# Designing a minibinder for the OCT domain of Obg

The target is the OCT domain of the GTPase Obg from Ureaplasma urealyticum serovar 10. The site spans a helix, several strands and their adjoining loops. All structures here are computed, and the effect of each substitution is inferred from those predictions rather than measured.

Target sequence: TPKNKELDKTIKIVKVDDHFFEVFGEYLKYWVHRIPLKTQDNLIRFNQKLQSINFNQQLLQAGAIAGDSIKIYDITLEFEE

Starting binder, 69 residues: MKIYEVKGVSLWIDENGNPLGIIAISKPLEWEDPEEEIEKIAKAFEEMGVSPKYVKRVKKFLLKILANQ

Modelled complex:
């Protein structure tokens, strides 16, 4: 069994405040802790993980707009469409 | 690409000087005086040569984190 297929890719999006969302999920929890966001290569790697679960589309459907803050466990990033 | 980092807050800028993103690993609510720390971070970015436009963007980002508790 491919190892990366064993992680649950579903996410839960909680709107905590206007322009601030929090995102939970086993897949993102795993990768946030394994991809240190200190290099361009790792930023690209992490964004690829977000893309693989349609992160932006799900946040747009939850009401997020560009410039909103998205907290994923230990990191907070600025949402971009 | 350049990465400017202060106290767990990073600003990512491409080869053309355009920002790629802002990421915070720190938790501003855990700071003793969060508003003072935000101003110190902003000043540090200014001293590193980050333009006032992007310094203001970083401050806005951090203030939203603070307002969310």
């Amino acid at each position: 069994t491919p190892k990366n297929k064993e992680l649950d890719k579903t996410i839960k999006i909680v709107k905590v405040d206007d322009h601030f969302f929090e995102v939970f999920g086993e897949y993102l929890k795993y990768w946030v802790h394994r991809i240190p966001l200190k290099t361009q290569d790792n930023l690209i790697r992490f964004n690829q993980k977000l893309q693989s679960i349609n992160f932006n589309q799900q946040l747009l459907q939850a009401g997020a707009i560009a410039g909103d803050s998205i907290k994923i466990y230990d990191i907070t990033l600025e949402f971009e469409e | 690409m350049k990465i400017y980092e202060v106290k767990g807050v990073s600003l990512w800028i491409d080869e053309n000087g355009n920002p790629l993103g802002i990421i915070a690993i720190s938790k501003p609510l855990e700071w003793e005086d969060p508003e003072e720390e935000i101003e110190k971070i902003a000043k540090a970015f200014e001293e590193m040569g980050v333009s006032p436009k992007y310094v203001k963007r970083v401050k806005k980002f951090l203030l939203k984190i603070l307002a969310n508790q």

At the start, I22 and A24 in binder strand 3 form backbone hydrogen bonds with target E78 and T76. Binder W12 rests against target L37, K38, T39 and L43, while binder helix 2 reaches target F20, T76, E78 and E80. Each trial modifies the best design so far, called the incumbent.

## Helix 2 and its surroundings

Q: Would G21M+K64R likely compromise the binder's hold on the target?

A: Unlikely; the hold is predicted to tighten, and this becomes the incumbent. In strand 3, G21 only grazes target E80, whereas methionine reaches target L43. In helix 2, R64 keeps lysine's hydrogen bond to the target's G67 backbone and adds contact with target H19. Either addition could help by burying more surface.

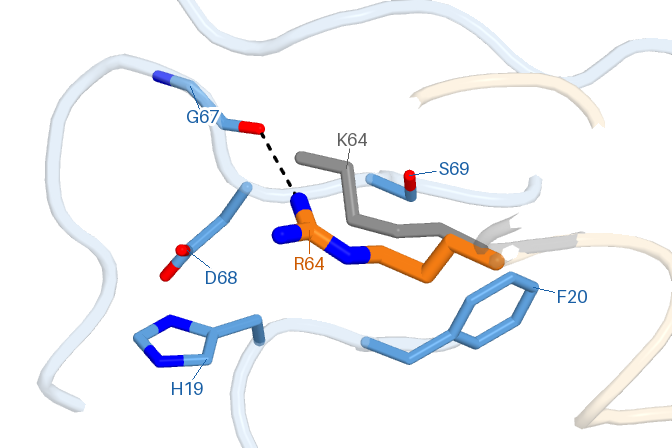
K64R near target H19, F20, G67 and S69, with the old side chain gray, the new one orange and target residues blue. These views use one predicted model apiece and draw its polar contacts as dashes; the text follows the consensus of the predictions, so the two can differ.

Q: Does the E30D+F61L variant bind less or more avidly than the incumbent?

A: More avidly, by prediction, so both substitutions stay. Loop position 30 has no lasting target contact with either side chain. In helix 2, F61 lies against target T76, L77 and E78, while the smaller leucine touches only T76. Binder R64 gains target S69, so the helix may settle more comfortably.

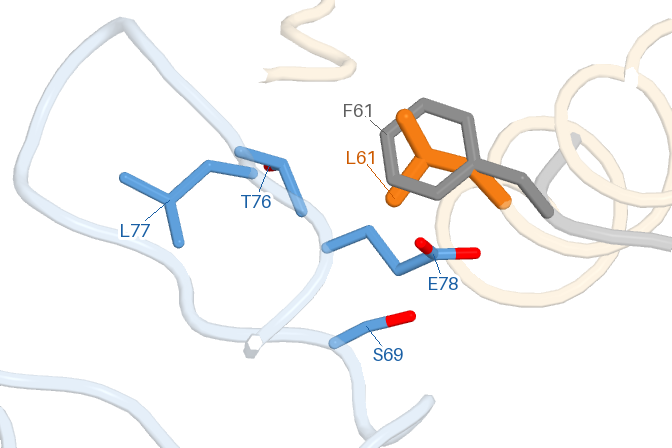
F61L beside target S69, T76, L77 and E78.

Q: Does R64E+N68K improve or worsen binding?

A: It worsens predicted binding, and the incumbent stands. K68 keeps asparagine's contact with target F20, adding target V16 and a salt bridge to target D17. However, E64 gives up target H19, S69 and G67 and brings a negative charge near D17. Those costs plausibly outweigh the new bridge.

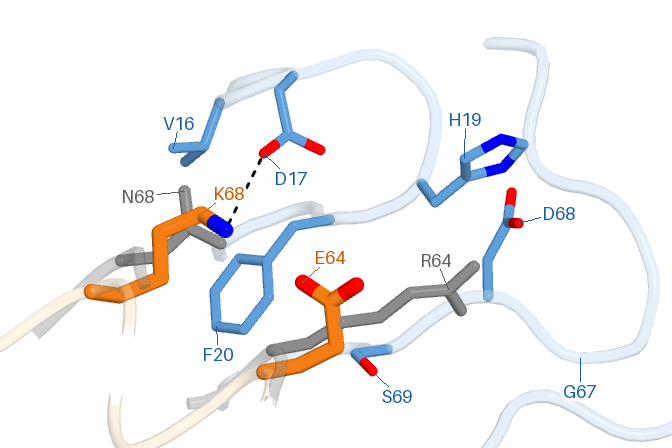
R64E+N68K among target V16, D17, H19, F20, G67 and S69.

Q: If you tried M21K+R64S, what would you anticipate?

A: Essentially no change in modelled binding, so neither is kept. K21 still touches target L43, adding a hydrogen bond to target N47 and a salt bridge to target E80, but binder R57 loses its own bridge to E80. S64 trades target H19 and G67 for a hydrogen bond to target S69. Gains and losses may cancel.

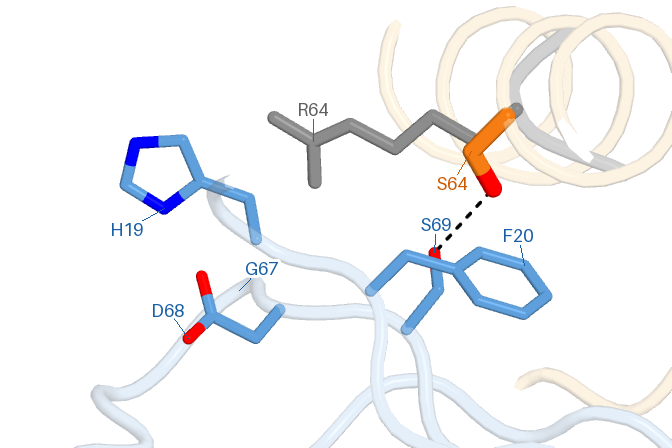
R64S near target H19, F20, G67 and S69.

Q: Could you tell me whether M21G+R64K improves affinity?

A: No, predicted affinity is steady, and the incumbent remains. G21 loses target L43, while K64 exchanges the bond to target G67 for a salt bridge with target D17 and a hydrogen bond to the target's D18 backbone. This undoes the first trial at no evident cost, suggesting that its benefit depends on the surrounding sequence.

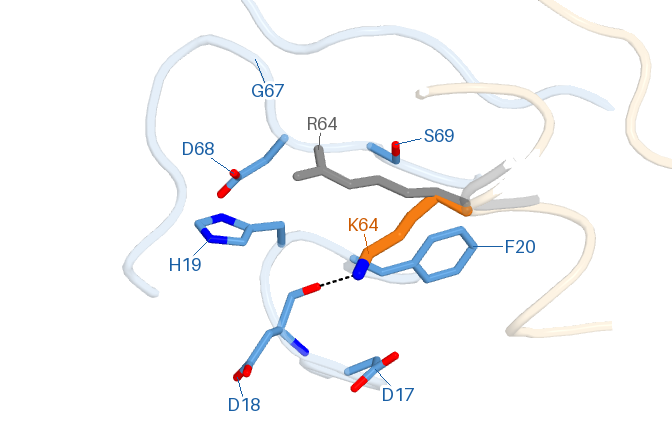
R64K near target D17, D18, H19, F20 and S69.

Q: Does Y4F+K60R reduce affinity?

A: No, computed affinity seems steady, and the pair is set aside. Position 4 in strand 1 makes no consistent target contact either way. In helix 2, K60 only brushes target G67 and E78, whereas arginine forms a salt bridge with E78. An extra charge pair need not pay, perhaps because water competes for both partners.

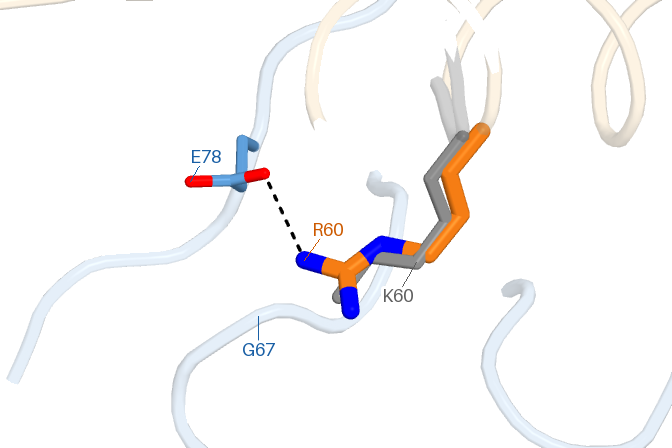
K60R with target G67 and E78.

## The binder's sheet and the target's pairing strand

Q: Would P19V+K59R likely weaken the binder's hold?

A: Unlikely; a tighter hold is predicted, and both are carried forward. In strand 3, V19 just reaches target E80, where proline has no stable contact. Position 59 in helix 2 engages the target with neither side chain. Binder I25 gains target I75, but the contacts do not clearly explain the improvement.

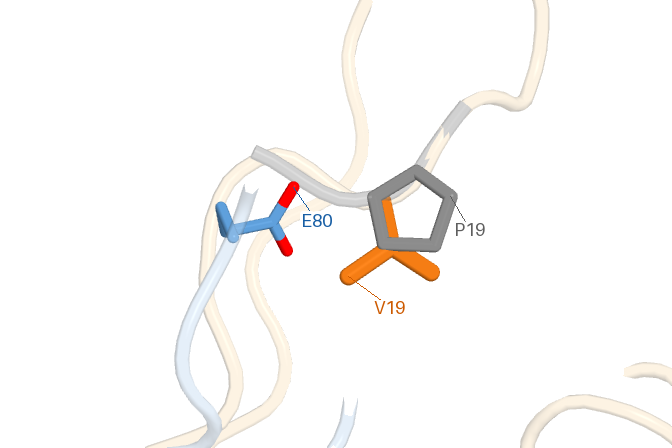
P19V near target E80.

Q: Does the I22M+N68V variant bind less or more avidly than the incumbent?

A: Less avidly, by prediction, so it is dropped. M22 preserves the backbone bond and packing with target E78, and V68 touches target V16 as well as F20. The cost may lie elsewhere: although binder S26 gains contacts, binder E5 loses its salt bridge to target K38, and binder I25 and L61 leave target I75 and T76.

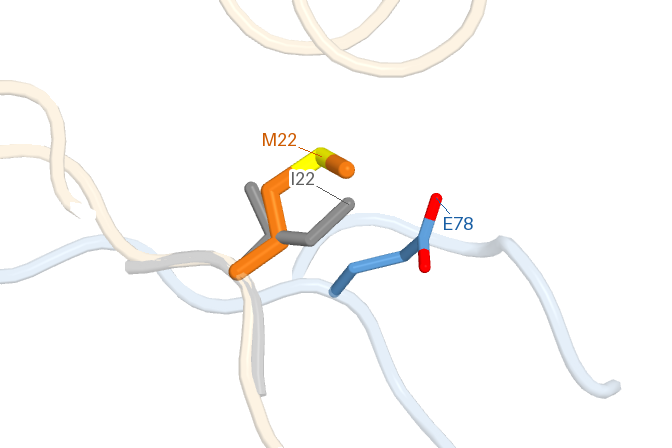
I22M beside target E78.

Q: Can you tell me whether W12F+I22V improves or worsens binding?

A: Neither; the prediction is neutral, and the incumbent stays. In strand 2, F12 lets go of target K38 and T39 but retains the hydrophobic L37 and L43. V22 meets target E78 as isoleucine does. A smaller aromatic ring and another strand-favoring residue apparently suffice.

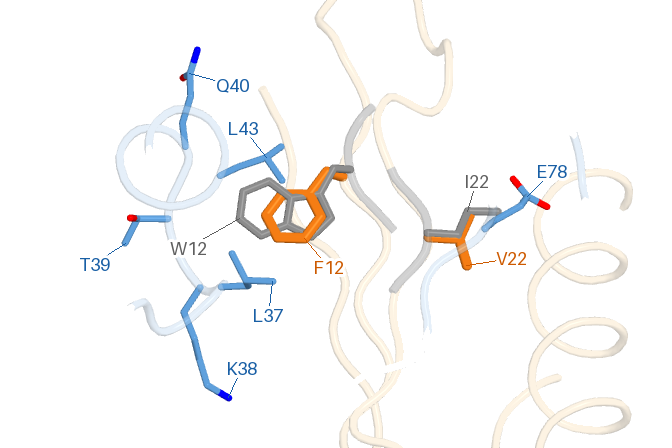
W12F+I22V with target L37, K38, T39, L43 and E78.

Q: What outcome would you anticipate from L61S+I65M?

A: A large decline in predicted binding, so both are discarded. In helix 2, S61 swaps leucine's packing against target T76 for a hydrogen bond to target E78, while M65, like isoleucine, touches T76. Binder I22 loses its backbone bond to E78. The helix's nonpolar face may support strand pairing, though neither substitution is tested alone.

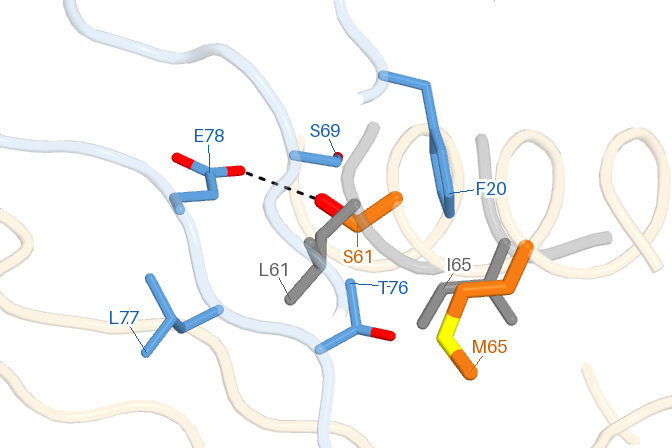
L61S+I65M near target F20, S69, T76, L77 and E78.

Q: Could you say whether W12M+A24L improves affinity?

A: No, modelled affinity drops, and neither is kept. Of tryptophan's target partners, M12 retains only L43. L24 keeps the backbone bond to target T76 without adding packing, and binder M21 and L61 lose target L43 and T76. Either the missing ring or the added bulk at position 24 could be responsible.

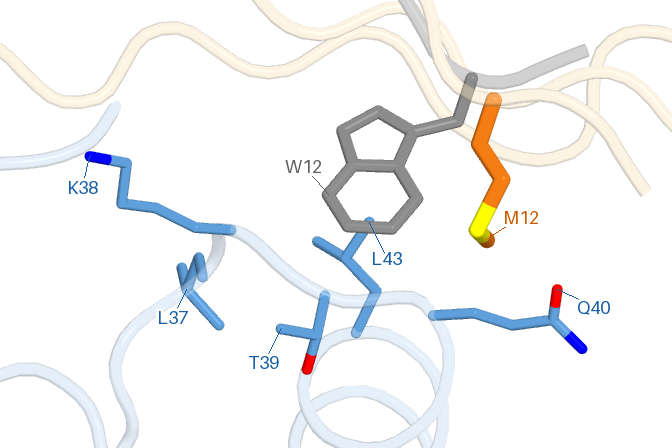
W12M beside target L37, K38, T39, Q40 and L43.

Q: Does L20N+I22N reduce affinity?

A: Yes, predicted affinity falls sharply, and the incumbent stands. Beforehand, L20 skims target E80 and I22 pairs with target E78. The variant cannot be placed reliably on the target, so its contacts are unknown. Asparagine is polar and a poor strand former, so these substitutions may destabilize strand 3.

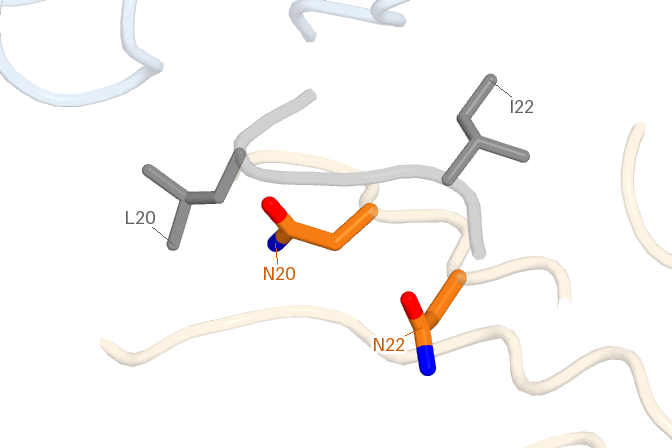
L20N+I22N, with the old binder laid onto the new pose and no target residue close enough to draw.

## Around the target's helix and strand edge

Q: Would I3L+S10I+K60R likely compromise the hold?

A: Unlikely; the hold is expected to tighten, and this becomes the incumbent. In strand 1, I3 hardly reaches target K38, whereas leucine sits against target T39 and L43. In strand 2, I10 reaches target L37, where serine has no lasting contact. Binder W12 moves from target L37, K38 and T39 to Q40 and I44, hydrogen bonding with Q40. R60 again bridges to target E78. Since Y4F+K60R is neutral, the new nonpolar packing is the likelier cause, although no substitution is isolated.

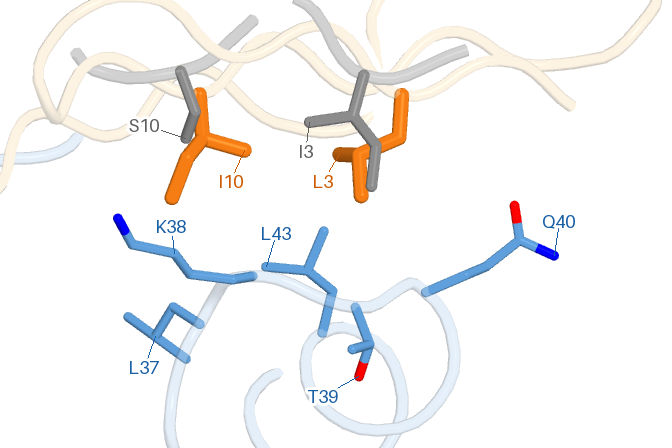
I3L+S10I against target L37, K38, T39, Q40 and L43.

Q: Does the A24N+R60E variant bind less or more avidly than the incumbent?

A: Far less avidly, by prediction, and it is discarded. N24 touches target I75 but loses alanine's backbone bond to target T76, and E60 forfeits the bridge to target E78. The binder shifts, taking its L3 off target T39 and L43. Disrupted pairing and charge repulsion may both contribute.

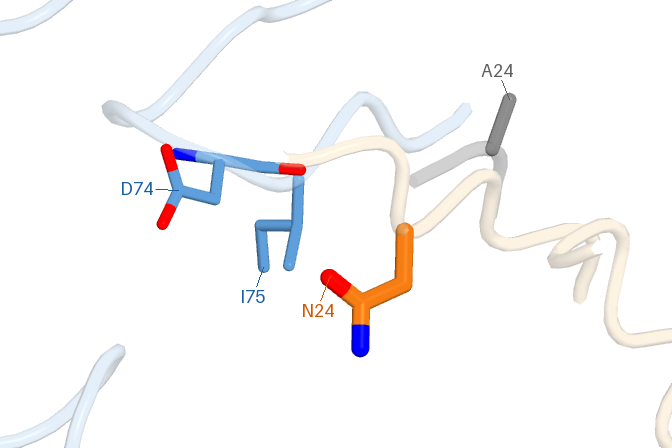
A24N near target D74 and I75, with the old binder laid onto the new pose.

Q: Does L29K+L66V improve or worsen binding?

A: Neither; computed binding looks unchanged, so the pair is not adopted. Loop position 29 and helix 2 position 66 make no persistent target contact before or after, which may explain why.

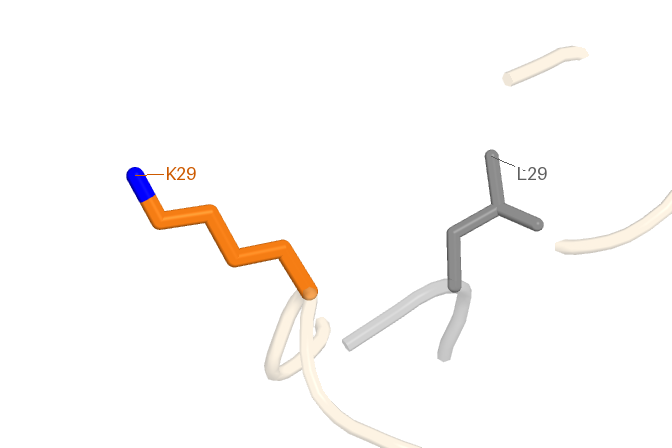
L29K, with the old binder laid onto the new pose and no target residue near enough to show.

## The whole interface

The best design comes from the I3L+S10I+K60R trial and also carries G21M+K64R, E30D+F61L and P19V+K59R. It is predicted to bind far better than the start, with a confidently modelled interface.

Final binder: MKLYEVKGVILWIDENGNVLMIIAISKPLDWEDPEEEIEKIAKAFEEMGVSPKYVKRVRRLLLRILANQ

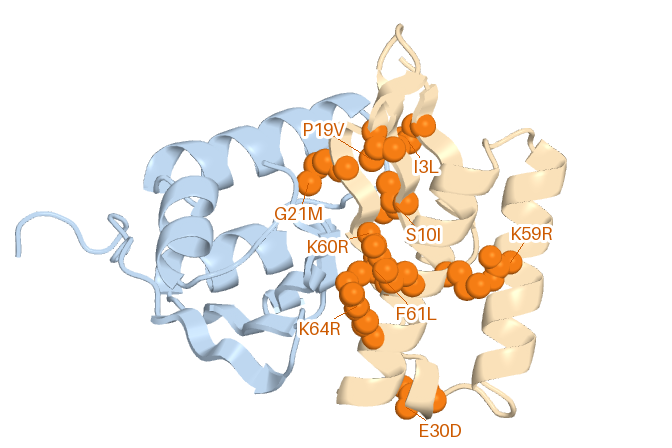
The final complex, with the target pale blue, the binder pale orange and side chains that differ from the start as orange spheres.

The predictions favor a binder whose positions 22 and 24 pair through the backbone with target E78 and T76, with isoleucine or valine at 22 and alanine at 24. They also favor an aromatic residue at 12 and aliphatic residues at 3 and 10, covering the target's patch around L37 and L43.

On helix 2, they favor leucine at 61 and isoleucine at 65 against target T76, with positive side chains at 57 and 60 facing the target's acidic E78 and E80 region. Position 64 accommodates arginine, lysine or serine in the combinations tried.

The changes to avoid, each seen only alongside another substitution, are asparagine at 20, 22 or 24, serine at 61, glutamate at 60 or 64, and loss of the ring at 12. Preserving strand pairing and the nonpolar packing around it appears to matter more for predicted binding than adding a salt bridge.